Biochemist: The target is a DUF4178 domain-containing protein from Bacteroidota.

Target sequence: MIKENILVSHNQIIIRSIPFDLEKQTWTEKDIEDGVIWNKDYIVLDPLVDDSFGCWFFINKTDKVEISPDSIRAAVFPFEVLNYDDFSINTVAESIKLYRDLKVDEISEKEKGKYYPLNKIETINFEPGSYSLLYEVCLGKPEQDISEEEVYYRFTFVRDDNPIFKVLKEDEYGWNFETNLNLETKKLENVNSQ

Starting nanobody, numbered sequentially: QLQLVESGGGLVQAGGSLRLSCTASGFTYQMGWFRQGPGKEREFVASINRRGTSIYYADSVKGRFTISRDNAKNTLYLQMNSLKSEDTAVYYCAATNIGGFYLVERPEGYTYWGKGTRVTVSS

Folding the sequences together gives this model.
Amino acid sequence: MIKENILVSHNQIIIRSIPFDLEKQTWTEKDIEDGVIWNKDYIVLDPLVDDSFGCWFFINKTDKVEISPDSIRAAVFPFEVLNYDDFSINTVAESIKLYRDLKVDEISEKEKGKYYPLNKIETINFEPGSYSLLYEVCLGKPEQDISEEEVYYRFTFVRDDNPIFKVLKEDEYGWNFETNLNLETKKLENVNSQ
Amino acid sequence: QLQLVESGGGLVQAGGSLRLSCTASGFTYQMGWFRQGPGKEREFVASINRRGTSIYYADSVKGRFTISRDNAKNTLYLQMNSLKSEDTAVYYCAATNIGGFYLVERPEGYTYWGKGTRVTVSS
Repeated sequence: MIKENILVSHNQIIIRSIPFDLEKQTWTEKDIEDGVIWNKDYIVLDPLVDDSFGCWFFINKTDKVEISPDSIRAAVFPFEVLNYDDFSINTVAESIKLYRDLKVDEISEKEKGKYYPLNKIETINFEPGSYSLLYEVCLGKPEQDISEEEVYYRFTFVRDDNPIFKVLKEDEYGWNFETNLNLETKKLENVNSQ
Repeated sequence: QLQLVESGGGLVQAGGSLRLSCTASGFTYQMGWFRQGPGKEREFVASINRRGTSIYYADSVKGRFTISRDNAKNTLYLQMNSLKSEDTAVYYCAATNIGGFYLVERPEGYTYWGKGTRVTVSS
């Protein structure tokens, strides 16, 4: 399990396995309603609470999808691991590399000077392929001996040859069990149709 | 092309108030106000995301200015109170649909710009 302290600001969390790409971070009205810009290899999450000052990210690879007791918002996203050099979870200001056997500089020229790379590069042995990514917003005590509950985040990767989108924990900010993401529409828009 | 049209600028005495508006021709995610005084660089004033959950102010205007938006009207507002001569500038509306860009307080972070509206604060 990777446990990293990271600043969540500007209402955005990114999970990607390809290079940084601002075009994949461009919100449409539909994406706002969904609370996510989904691409199979580049996911941008709107946590829907700007003051989600969850400093702790917990990152796991497990054999099954199971929400934690602290979950207040949870969904499963299809996610593809394509490139180990670019595999990261990042916010606006900071990043966590998930694989470091290769060159560790993941910051492009466009990003340079805007992000603090964490010197805590953790490797979880991921193989290329399809995953179910469980995303959880949690409210609880991510550390012992703290007096107040705080918001924190969990990211759980489960190898899955046929991942599907599914809401597992509804919230008051928009996700419900009937939320339907048309994940294939964005994929098909990039195909040469005209 | 997304168009932004500011209005509400004018001449006002120090200590007075003024409300600026900016109407967008379509969907906007992040919006902000910038200003440029005579002989100065364009500087950040305030920004707001579409949900109104992420609001930032320059230190020089905090407590005096209030940014808000009405998404049904595609309109951004800046309520300016306790105006000072230092607030004299051309005020620009800006917008971007690119999220998570660290530059929300920098002009480089914005894709679309209005032509500006002049605010003059007399002593």

Structural biologist: Every structure and change in binding here is a computational prediction, not an experimental observation.

Biochemist: The first trial is F101->G, in the binder's CDR3. What happens?

Structural biologist: The predicted effect is positive, and this becomes the parent. The phenylalanine rests against target L22, whereas glycine only grazes target H10. Binder Y102 leaves target K114 for F20 and L22, and binder G99 loses a hydrogen bond to target Q25. Removing one ring may let its neighbor settle onto that hydrophobic patch.

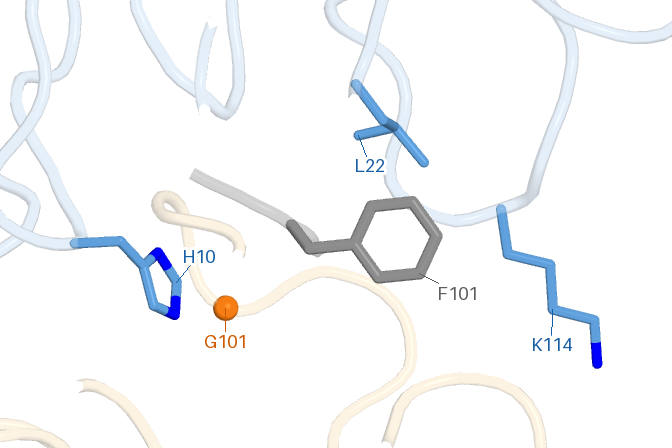
F101->G, with the old side chain in gray, the new residue in orange, and target H10, L22 and K114 in blue. The close-ups each come from a single predicted structure, whose polar contacts are dashed; the text goes by what most predictions agree on, which may be fewer bonds.

Biochemist: What about I98->Y, in the same loop?

Structural biologist: It is predicted to be strongly deleterious, so the parent stays. Isoleucine sits against target L22, but the tyrosine variant cannot be placed reliably. The larger ring may simply not fit there.

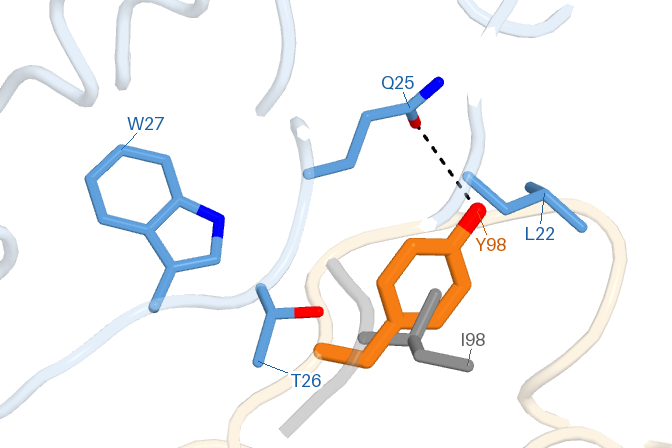
I98->Y, shown with target L22, Q25, T26 and W27.

Biochemist: How does S54->D fare in CDR2?

Structural biologist: The modelled interface improves, and the swap is carried forward. Serine hardly reaches H10, in a target loop, while aspartate lies against it. A carboxylate plausibly suits a histidine neighbor, although no hydrogen bond or salt bridge between them is predicted.

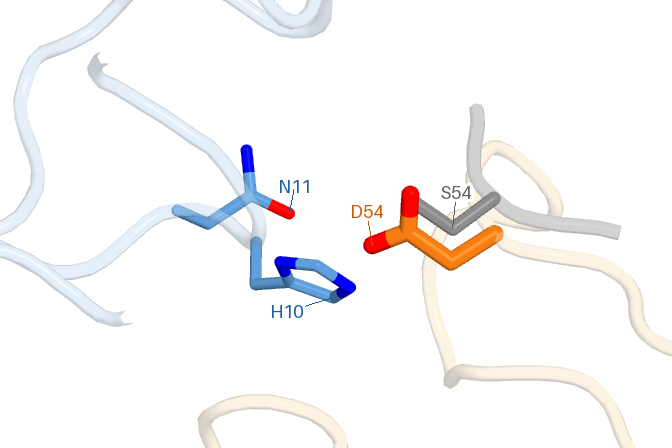
S54->D, shown with target H10 and N11.

Biochemist: And V104->L, back in CDR3?

Structural biologist: That is predicted to be neutral, and the parent keeps valine, which has no consistent contact with the target. Leucine just brushes target H10, and binder Y56 gains packing against that histidine. Position 104 seems too peripheral for an extra carbon to matter.

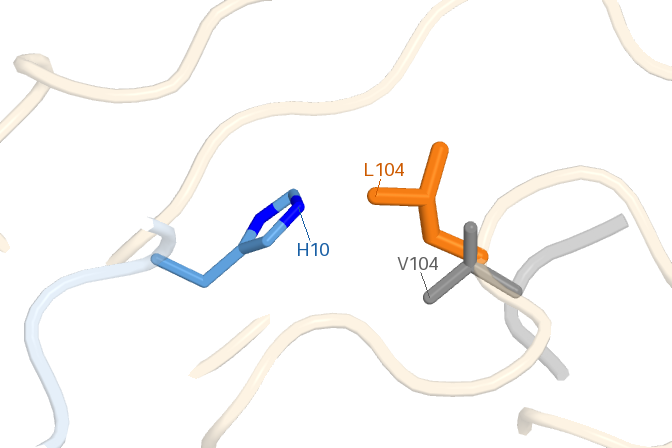
V104->L, shown with target H10.

Biochemist: What does R50->Y + L103->F do, changing CDR2 and CDR3 together?

Structural biologist: The pair is predicted to stabilize the complex, and both swaps join the parent. Neither old residue engages the target steadily. Now Y50 meets I32 on a target helix, and F103 meets target L22, also helical. Aromatic rings are well suited to covering such aliphatic side chains, but this trial cannot divide the credit.

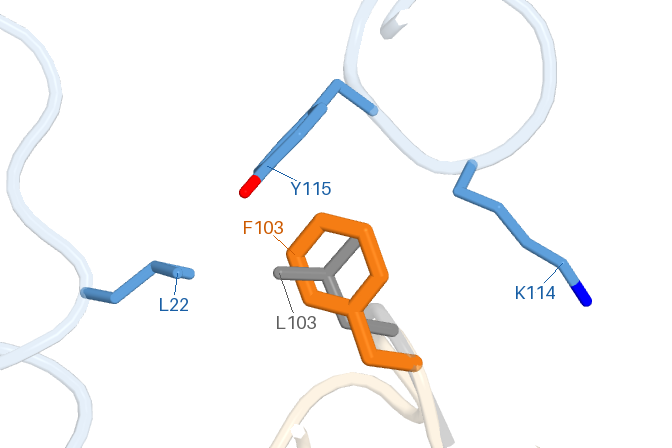
L103->F, shown with target L22, K114 and Y115.

Biochemist: How about F27->Q + Y102->R, in CDR1 and CDR3?

Structural biologist: The predicted effect is strongly negative. In the parent, binder F27 lies across target W27, T28, E29 and I32. Binder Y102 nestles among target F20, L22, Q25, V92 and Y115, hydrogen bonding to Q25. The variant has no dependable binding geometry. Trading rings for flexible polar chains probably sacrifices that packing, though either swap could be responsible.

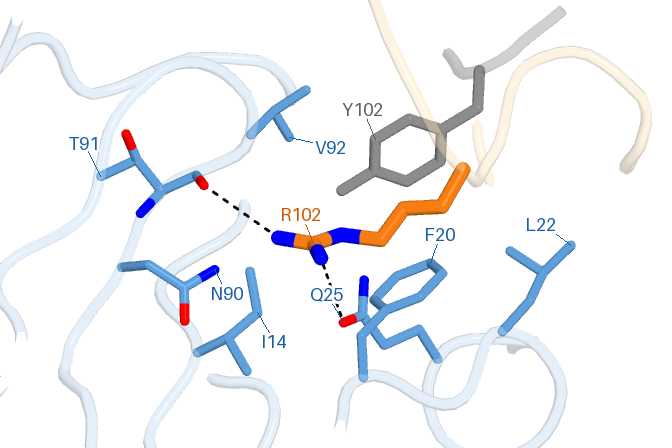
Y102->R, shown with target I14, F20, L22, Q25, N90, T91 and V92.

Biochemist: What comes of G100->Q in CDR3?

Structural biologist: The modelled interface deteriorates sharply. The glycine backbone hydrogen bonds to target Q12, whereas glutamine instead leans on target L22. Binder Y102 loses its packing with target F20 and L22 and its bond to Q25. New hydrogen bonds from binder G99 to target Q12 and Q25 do not compensate. The added side chain appears to compete for the tyrosine's space.

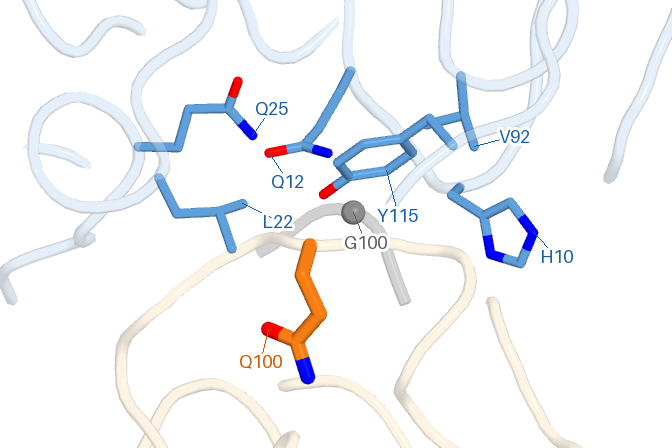
G100->Q, shown with target H10, Q12, L22, Q25, V92 and Y115.

Biochemist: And F27->T, on its own?

Structural biologist: It is predicted to destabilize the complex severely. Threonine keeps contact with target E29 but loses W27, T28 and I32. The binder also shifts, bringing its R51 against target L48 and its Y56 against target H10. A short polar side chain probably cannot span the surface that phenylalanine covers.

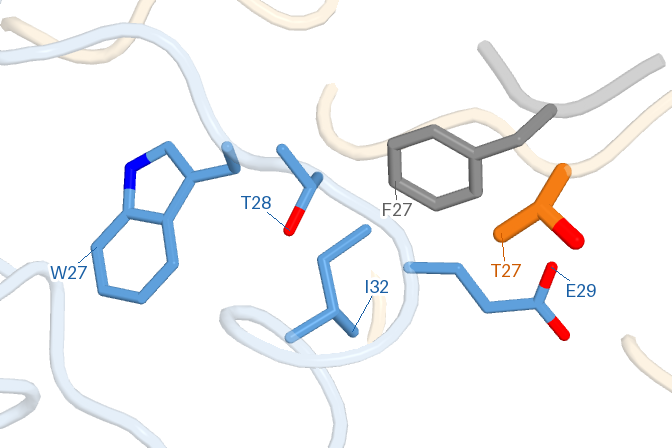
F27->T, shown with target W27, T28, E29 and I32.

Biochemist: Where does Y102->L stand against the parent?

Structural biologist: The swap is predicted to be deleterious. Leucine retains only target L22, giving up F20, V92, Y115 and Q25, hydrogen bond included. Elsewhere, binder R51 gains a bond to the backbone of target I32, without making up the difference. Hydrophobicity alone seems insufficient at 102.

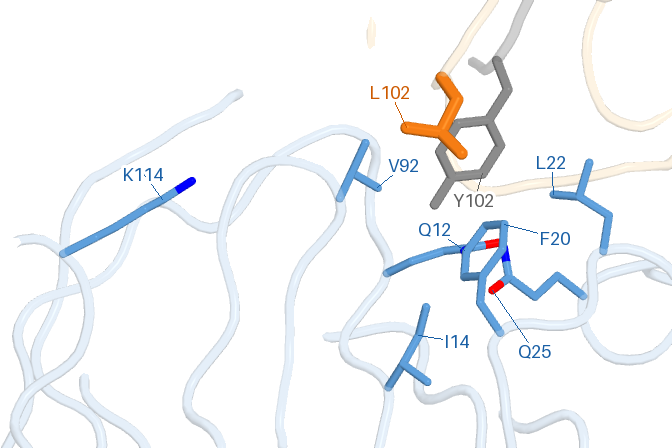
Y102->L, shown with target Q12, I14, F20, L22, Q25, V92 and K114.

Biochemist: What about Y56->T, at the edge of CDR2?

Structural biologist: The predicted effect is negligible, and the parent keeps tyrosine. Its hydrogen bond to target H10 disappears, and threonine finds no lasting contact instead. That bond may be worth little because water can replace it.

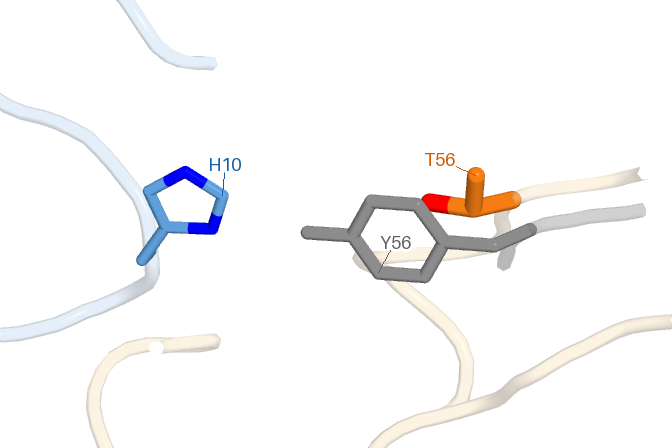
Y56->T, shown with target H10.

Biochemist: How does F27->R turn out?

Structural biologist: Arginine is predicted to be highly deleterious. The parent's ring covers target W27, T28, E29 and I32, while this variant yields no trustworthy arrangement to inspect. Arginine could in principle pair with target E29, but this result and the threonine one suggest that a broad nonpolar face matters more.

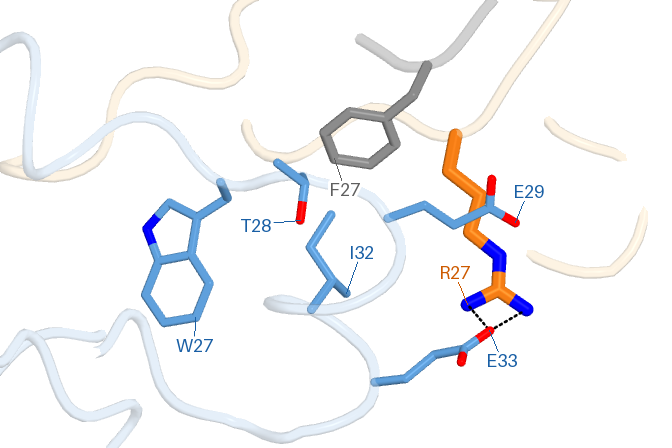
F27->R, shown with target W27, T28, E29, I32 and E33.

Biochemist: What happens with Y102->I + F103->L?

Structural biologist: The modelled interface deteriorates. Isoleucine still reaches target L22 and Y115, but no longer F20, Q25 or V92. Leucine at 103 loses the phenylalanine's hold on target L22. Both smaller side chains cover less of the patch, so both may contribute.

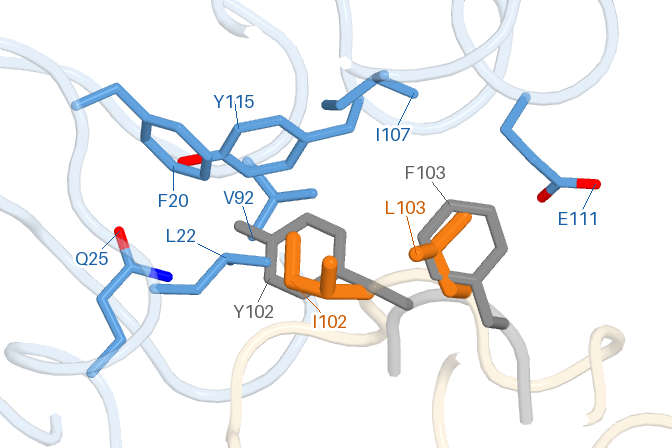
Y102->I + F103->L, shown with target F20, L22, Q25, V92, I107, E111 and Y115.

Biochemist: And I98->T + F103->I?

Structural biologist: Together they are predicted to destabilize the complex greatly. Threonine preserves the contact with target L22 and adds a hydrogen bond to target T26, but isoleucine at 103 lets go of L22. Binder G100 loses its bond to target Q12, and binder Y102 loses its L22 packing and Q25 bond. Binder T53 and G99 gain backbone hydrogen bonds to target D51 and Q25, respectively. The new polar contacts seem a poor exchange for the parent's CDR3 fit, though neither swap can be blamed alone.

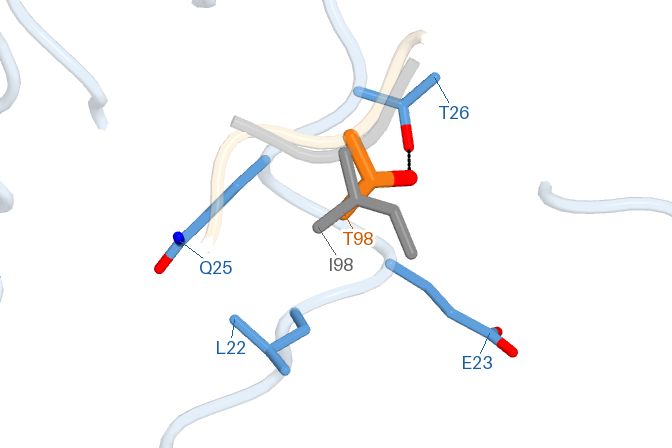
I98->T, shown with target L22, E23, Q25 and T26.

Biochemist: What is the result of Y102->F, which removes just the hydroxyl?

Structural biologist: Its predicted effect is negative. Phenylalanine keeps target V92 and Y115 and picks up Y116, but loses F20, L22 and Q25, along with the hydrogen bond. The hydroxyl may help hold the ring in place, which would fit leucine also falling short.

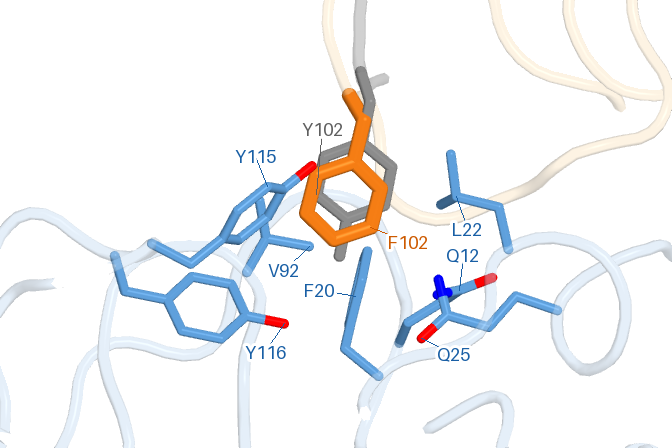
Y102->F, shown with target Q12, F20, L22, Q25, V92, Y115 and Y116.

Biochemist: How about Y29->L in CDR1?

Structural biologist: This is predicted to destabilize the complex, so the parent stands. Leucine touches target W27 and I32 just as tyrosine does, so its own contacts do not explain the result. However, binder F27 loses target W27, binder Y50 loses target I32, and binder N49 loses a hydrogen bond to target N11. The tyrosine may brace these neighbors.

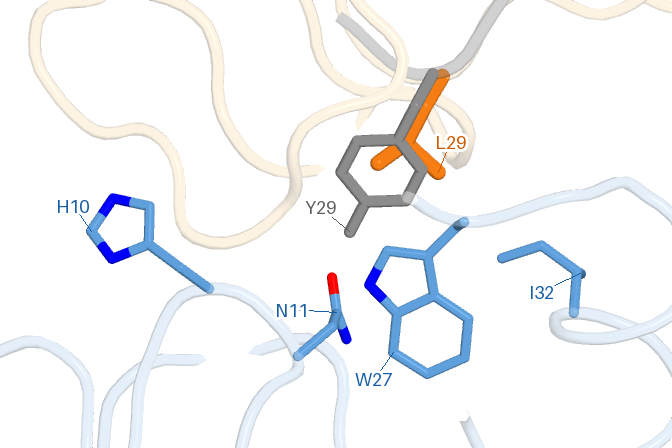
Y29->L, shown with target H10, N11, W27 and I32.

Biochemist: Which design ranks highest overall?

Structural biologist: The one carrying R50->Y + S54->D + F101->G + L103->F. Its modelled interface improves greatly on the starting one and is predicted with confidence.

Final sequence: QLQLVESGGGLVQAGGSLRLSCTASGFTYQMGWFRQGPGKEREFVASINYRGTDIYYADSVKGRFTISRDNAKNTLYLQMNSLKSEDTAVYYCAATNIGGGYFVERPEGYTYWGKGTRVTVSS

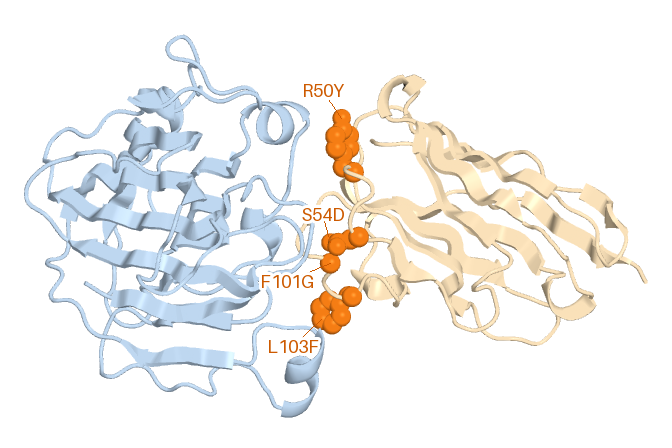
The whole final complex, with the target in pale blue, the binder in pale orange, and side chains that differ from the start as orange spheres.

Biochemist: So what does this target want from a binder?

Structural biologist: The predictions favor aromatic cover on two patches. Around target W27 and I32, they prefer phenylalanine at binder position 27 and tyrosine at 29. Around target F20, L22 and V92, they prefer tyrosine at 102, which also hydrogen bonds to target Q25, with isoleucine at 98 against L22. Binder Y50 and F103, favored as a pair, extend this cover. Glycines at 100 and 101 seem to leave Y102 room.

Polar contacts complete the modelled interface. Binder N97 and G99 pair backbone to backbone with target W27 and Q25, binder N49 and T53 hydrogen bond to target N11, and binder R51 forms salt bridges with target D46 and D50, though no trial varies these residues. Aspartate is favored over serine at 54, beside target H10, while the swaps at 56 and 104 make little predicted difference.

The predictions argue against small polar or charged residues at 27, leucine at 29, extra bulk at 98, 100 or 101, and replacing Y102, even with phenylalanine.